The target was a peptidase A2 domain-containing protein, or one domain of it: MRFPYQRDRSSLFGEIYRPVVEFEVHVNGGWIPIVAILDSGADITLLPKSFLDAFGFEPRKEEVKEVRGIGEGRIPVVIKTIRLRLCGVELDAKVAIALVEDVPYLLGREDIFDKFKILFFQARKEVVITPL

The starting binder was a 120-residue nanobody: QVQLVESGGGMVQPGGSLRLSCAASGFKFRFFPMSWVRRAPGKGPEWVSSITGALNATLYADSVKGRFTISRDNAKNTLYLQMNSLKPEDTALYYCAKASLGGLSDLADWGQGTQVTVSS

Predicted structure:
Amino acid sequence: MRFPYQRDRSSLFGEIYRPVVEFEVHVNGGWIPIVAILDSGADITLLPKSFLDAFGFEPRKEEVKEVRGIGEGRIPVVIKTIRLRLCGVELDAKVAIALVEDVPYLLGREDIFDKFKILFFQARKEVVITPL
Amino acid sequence: QVQLVESGGGMVQPGGSLRLSCAASGFKFRFFPMSWVRRAPGKGPEWVSSITGALNATLYADSVKGRFTISRDNAKNTLYLQMNSLKPEDTALYYCAKASLGGLSDLADWGQGTQVTVSS
């Protein structure tokens, strides 16, 4: 499946083009469409705080972990397993759901990248994802 | 080409109401978080409200909580801002924006804006 890069904004470079993929997450009887930056440098998928409420997760203090952001920033998260569907493949994946909203939407490697052949074609501004 | 066209601004007395609309085209609207940002005379941009595409979860600046309501109609590719109990300090040029996937503090694209003027 082919995904065109999406125009976005970076604090360093202004207008940029990012590899964005479309997928679905299963929330209480339905598949909800979402987008994220496809990030091979991310160990785990990162979603903002609003997803805690959507999945019905109540964060407990002992469940909170920190993931390192760029620079010295640390992002408080909870790790949860969700059901997602990418390029027609349904899978369970561990994700980090941030306790703040102002974080990137990232699709990371854990439980996901092993299921696909992934081609970043930067010069054509597209990413191609093929199920294995 | 992303296009965002705001409308529904105008002049209103304090305590009044307005409903802003934003017609979106050139992208898969329902997938992307959207924001309203305003610029008051002589001021820099101020984030007002955001709504997620997938979950319709909403966030508001403290200055507008309880008075403003953001919503979207994904079938019509339209973003809305219902503004109630308007105050003179709400006077601004209001922009519809496609939020960055790198964080809500960045905006990928925005429109030309619609003027809201609150005065007696």

The site lay mostly on the target's β-strands. A hydrophobic patch formed by V20, V35, A36, I37 and Y105 was bordered by the polar stretch from Q6 to R9, by E22, and by an acidic loop carrying E101 and D102. The nanobody set L101 of CDR3 on the patch, laid CDR1 near target E22 and P33, and reached the helix bearing target F51 and A54 with CDR2.

Residues are numbered sequentially along each chain, not by an antibody scheme. All structures and binding outcomes here were predicted, and none was measured.

## Trial 1: F32L and D109T

Making F32L and D109T in the starting design sent predicted affinity sharply down. Binder F32 had rested against target Q6 and V35, while binder D109 formed a salt bridge with target R7. Losing the ring, the charge or both may have been responsible, but the variant could not be placed reliably. The start remained the baseline.

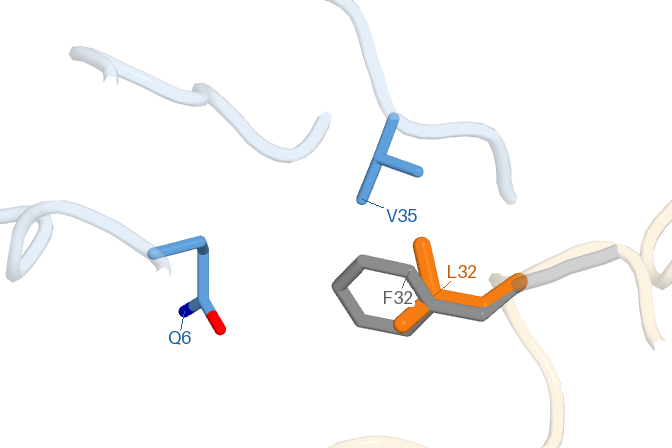
F32L beside target Q6 and V35, with the variant laid onto the earlier pose, the old side chain gray, the new one orange and target residues blue. Here and below, any dashes link polar atoms that lie close in one sampled model; only those that persist from model to model count as bonds in the text.

## Trial 2: S105H

S105H, in CDR3, ranked better and became the baseline. Serine had only grazed target D102, and histidine did the same. A larger polar side chain might suit the acidic loop, but the contacts did not explain the gain.

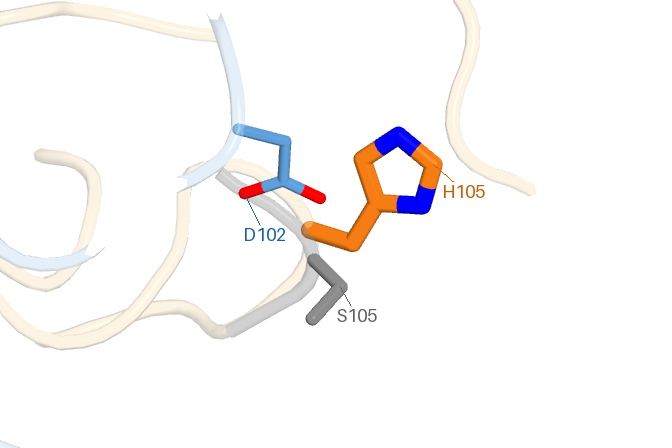
S105H next to target D102.

## Trial 3: S100N

With S100N, computed binding stayed about level. The CDR3 serine had hydrogen-bonded to target D8 and R18; asparagine bonded to and leaned on D8 but let go of R18. Binder H105 gained a hydrogen bond to target D102, while binder L101 lost its backbone bond to target D8. These exchanges may have cancelled out, and serine was kept.

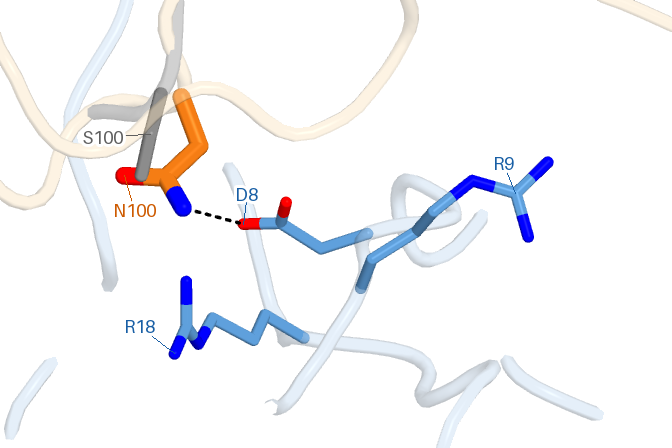
S100N among target D8, R9 and R18.

## Trial 4: L101W, H105E and D109E

The combination of L101W, H105E and D109E ranked far worse than the baseline and gave no dependable pose. Tryptophan may have been too bulky for the leucine's seat on the hydrophobic patch. Binder E105 would also have put a negative charge near target D102, and the longer E109 could have disturbed the salt bridge to target R7. These possibilities could not be separated.

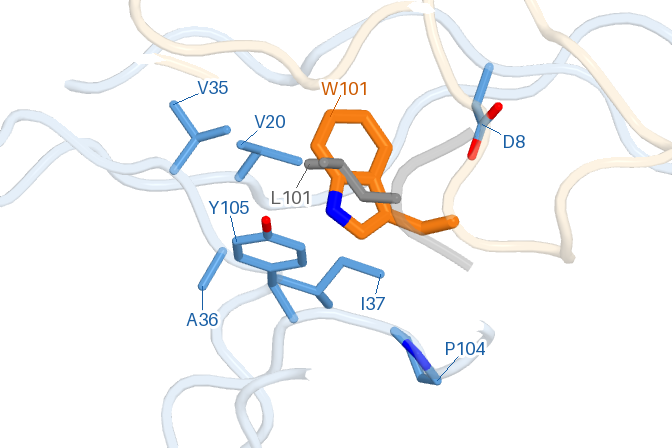
L101W at target V20, V35, A36, I37 and Y105.

## Trial 5: S100T, L104R and D109K

Predicted affinity fell steeply with S100T, L104R and D109K. In the baseline, these CDR3 positions had engaged the target at D8 and R18, at D102, and at R7, respectively. Lysine at 109 would have turned an attraction to R7 into a repulsion, a plausible cause, although the pose was too uncertain to check this or to clear the other mutations.

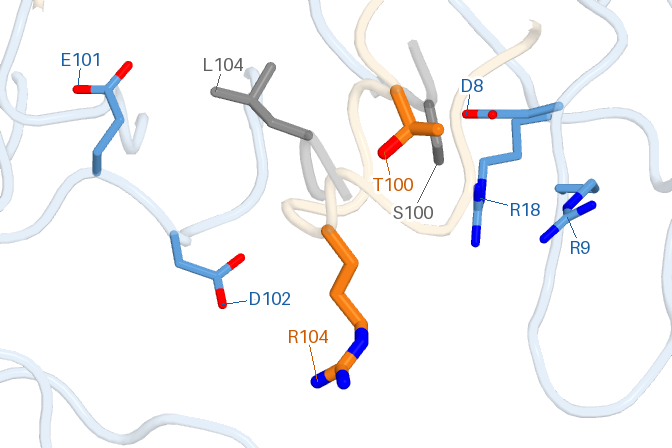
S100T and L104R with target D8, R9, R18, E101 and D102.

## Trial 6: L59H, L104H and D109W

Together, L59H, L104H and D109W were predicted to diminish binding. In CDR2, H59 still lay against target E101. Binder H104 kept the backbone hydrogen bond to target D102 but lost the leucine's packing, and W109 merely brushed target R7, R9 and E15 where aspartate had made a salt bridge. Either loss could have contributed, and none of the mutations was kept.

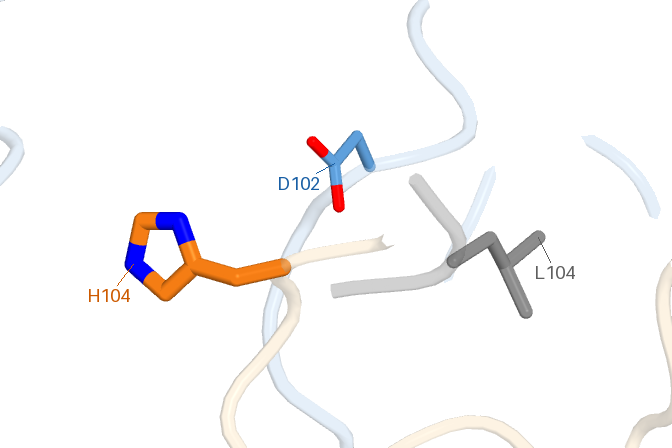
L104H near target D102, with the old binder laid onto the new pose.

## Trial 7: S100R and G103S

Computed binding went down with S100R and G103S. The arginine formed a salt bridge with target D8 and a hydrogen bond to the backbone of target R9, but gave up the serine's bond to target R18. Hydrogen bonds from binder K98 to target Q6 and from the binder L101 backbone to D8 also disappeared. Position 103 hardly met target D102 before or after. The new ion pair apparently did not repay the disturbance around it.

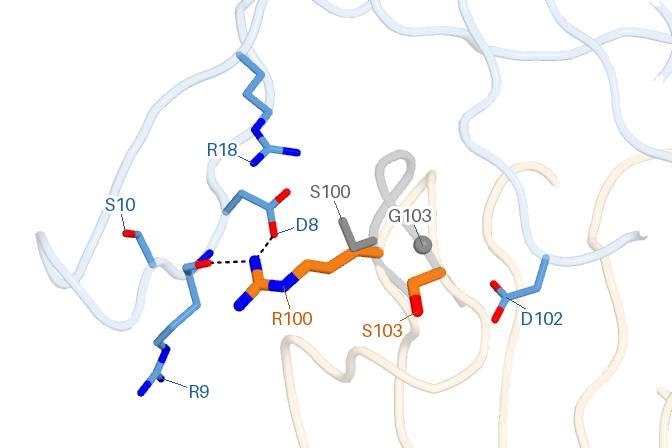
S100R and G103S with target D8, R9, R18 and D102.

## Trial 8: F32Y and L101Y

Predicted affinity rose with F32Y and L101Y, and both entered the baseline. In CDR1, Y32 retained the phenylalanine's contacts with target Q6 and V35 and added hydrogen bonds to target Q6 and E22. Binder Y101 stayed on target A36 and I37, traded V20, V35 and Y105 for R18 and P104, and hydrogen-bonded to D8. Tyrosine can bridge a hydrophobic surface and its polar rim, which may explain the gain, though neither mutation could be credited alone.

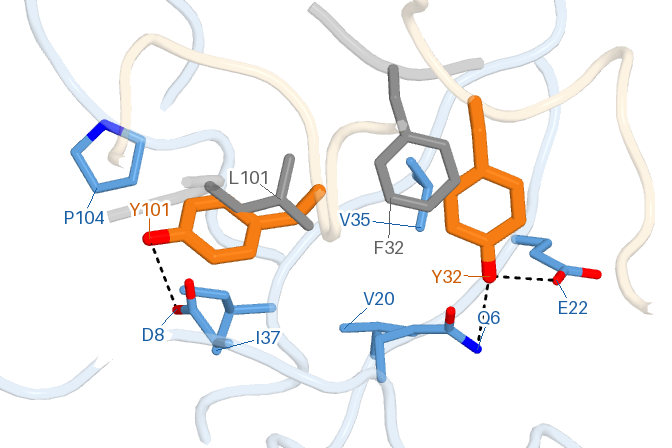
L101Y and F32Y against target Q6, D8, E22, V35, I37 and P104.

## Trial 9: G102L

G102L alone ranked far worse than the new baseline. The CDR3 glycine had made main-chain hydrogen bonds with the backbone of target V35 and Y105, an approach that leaves little room for a side chain. No trustworthy pose emerged, but leucine probably did not fit this arrangement of the loop, with the bulky Y101 beside it.

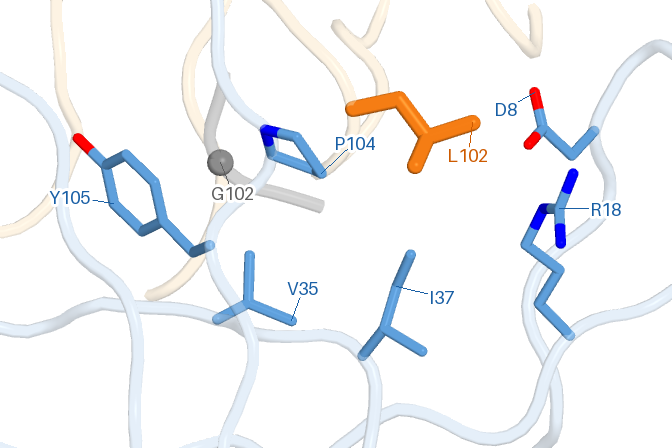
G102L near target R18, V35, I37 and Y105, with the variant laid onto the earlier pose.

## Trial 10: F31L

F31L was predicted to diminish binding and was not kept. The CDR1 phenylalanine had covered target E22, F23, P33 and I34; leucine held E22 and P33 and reached V35, but lost F23 and I34. Nearby, binder R30 lost a salt bridge to target E24, and binder Y32 its hydrogen bond to target Q6. In this baseline, the ring seemed to help position the rest of CDR1.

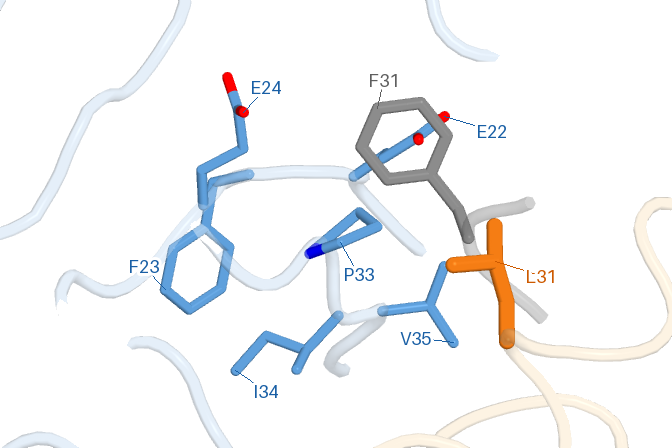
F31L over target E22, F23, E24, P33, I34 and V35.

## Trial 11: K28R and K98H

With K28R and K98H, computed binding went down a long way. Yet R28 in CDR1 preserved the salt bridge to target E22, and H98 at the base of CDR3 preserved the hydrogen bond to target Q6. Binder R30, F31 and Y32 lost some contacts while CDR2 gained others. This suggested a small repositioning, but did not account for so large a drop.

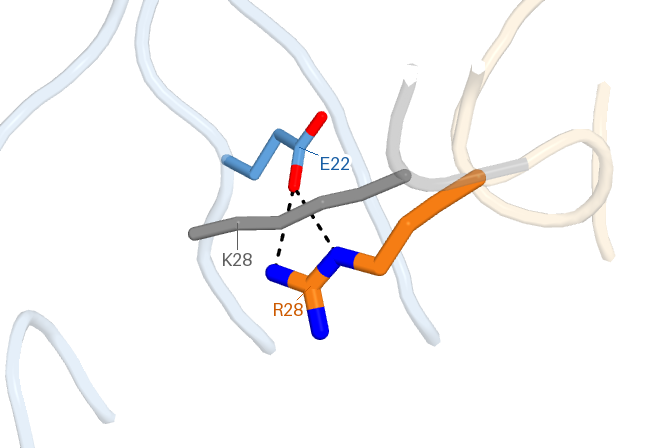
K28R facing target E22.

## Trial 12: Y101L, G102L and A108T

Y101L, G102L and A108T were together predicted to boost binding, and all were carried forward. The pose shifted. Binder L101 regained target V20, V35 and Y105, including the backbone hydrogen bond with Y105. Binder L102 gave up the glycine's main-chain bonds and settled against target R18 and I37, while T108 lay along target D8 and R9, losing the alanine's hold on R7.

G102L had ranked far worse by itself in trial 9, so its effect depended on context. Possibly the smaller residue at 101 freed space near target R18 for the second leucine, although a role for T108 could not be excluded.

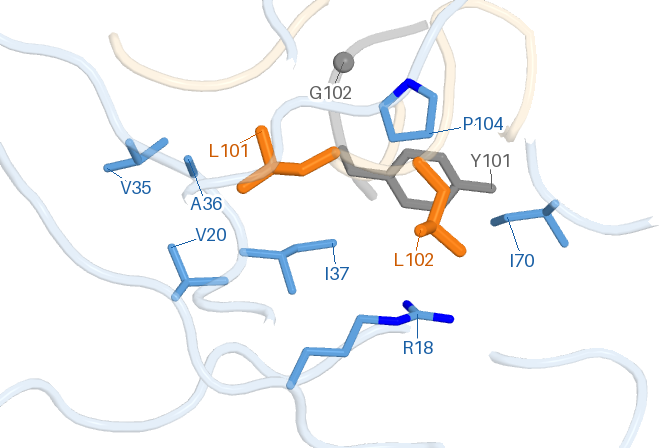
Y101L and G102L at target R18, V20, V35, A36 and I37, with the old binder laid onto the new pose.

## Trial 13: T52K, L101H and L104I

Predicted affinity fell heavily with T52K, L101H and L104I. In CDR2, K52 replaced the threonine's contact with target E101 by hydrogen bonds to the backbone of target E101 and V103. Binder H101 bonded to target D8 but lost V35, A36 and Y105, and I104 lost target E101 and the backbone bond to D102. A polar ring covering less of the hydrophobic patch was a likely cost, though it was not tested alone.

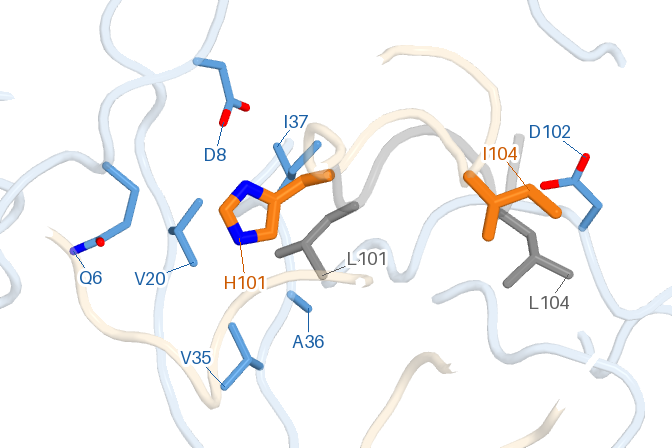
L101H and L104I with target D8, V20, V35, I37 and D102.

## Trial 14: F31L, L55I and T108A

The variant carrying F31L, L55I and T108A ranked about the same, so the baseline stood. Binder L31 lost target I34, while I55 met target S50, F51 and A54 just as leucine had. Binder A108 stayed against target D8 and made a main-chain hydrogen bond with R9. The penalty for F31L in trial 10 was perhaps smaller in this pose, or offset by the other mutations.

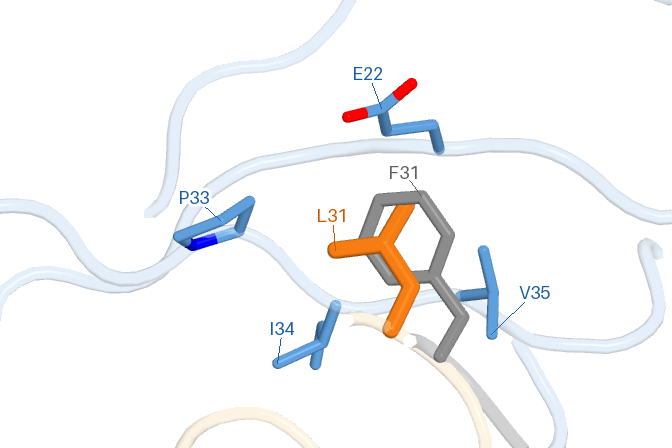
F31L beside target E22, P33, I34 and V35.

## Trial 15: F31T

F31T drove computed binding far down. Phenylalanine had spanned target E22, P33, I34 and V35, whereas threonine reached only V35, and binder Y32 also lost its packing against target Q6. A short, polar side chain seemed unable to cover this stretch of the strands.

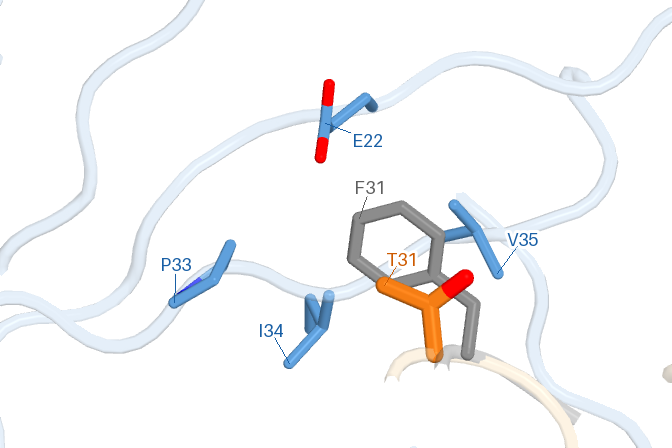
F31T with target E22, P33, I34 and V35.

## Trial 16: Y32F

Y32F left predicted affinity essentially unchanged, and tyrosine stayed. The ring still sat against target Q6, though the hydrogen bond went with the hydroxyl. That bond apparently added little in this pose, perhaps because water could satisfy the same groups.

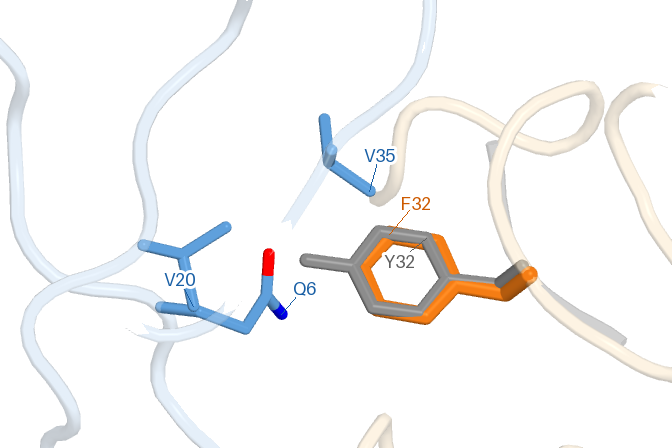
Y32F near target Q6, V20 and V35.

## Trial 17: F31W

Computed binding held about steady with F31W, which was not adopted. Tryptophan kept target E22 and V35 and exchanged P33 and I34 for Q6 and V20. Meanwhile binder Y32 lost its hold on target Q6, and binder K28 its salt bridge with target E22. The larger ring seemed to gain contacts at its neighbours' expense.

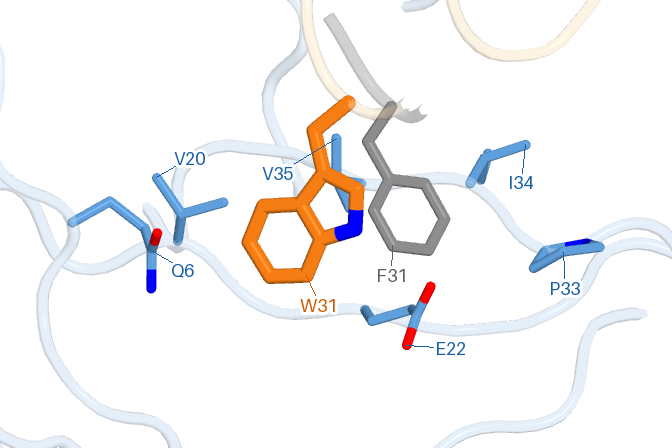
F31W among target Q6, V20, E22, P33, I34 and V35.

## The final design and the target's preferences

The best design came from trial 12, carried F32Y, G102L, S105H and A108T, and ranked far better than the start, with a confidently predicted interface: QVQLVESGGGMVQPGGSLRLSCAASGFKFRFYPMSWVRRAPGKGPEWVSSITGALNATLYADSVKGRFTISRDNAKNTLYLQMNSLKPEDTALYYCAKASLLGLHDLTDWGQGTQVTVSS

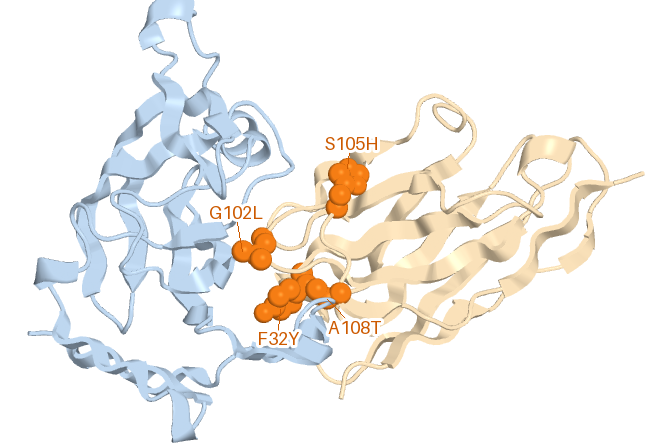
The whole final complex, with the target pale blue, the binder pale orange and side chains that differ from the start as orange spheres.

The predictions favored a hydrophobic CDR3 centre, with L101 on target V20, V35, A36, I37 and Y105, and L102 on target R18 and I37. Tyrosine at 101 was accommodated beside glycine but not beside leucine, and variants with tryptophan or histidine there ranked far worse, albeit with other mutations present. At the target's acidic loop, the favored binder residues were L104 and H105, the histidine outranking serine in a direct comparison.

In CDR1, the predictions favored a large hydrophobic side chain at 31: phenylalanine or tryptophan served, leucine depended on context, and threonine was very costly. Position 32 accepted tyrosine or phenylalanine against target Q6. Leucine or isoleucine at 55 appeared to suit the target's helix, and 108 appeared to take threonine or alanine.

Around the rim, the best design paired binder K28 with target E22, K98 with target D8, and D109 with target R7. Every variant that altered one of these binder residues ranked worse, even when the charge was conserved, although none of those mutations was made alone. The predictions thus favored keeping these pairs, and avoiding new polar contacts that came at the cost of covering the hydrophobic patch.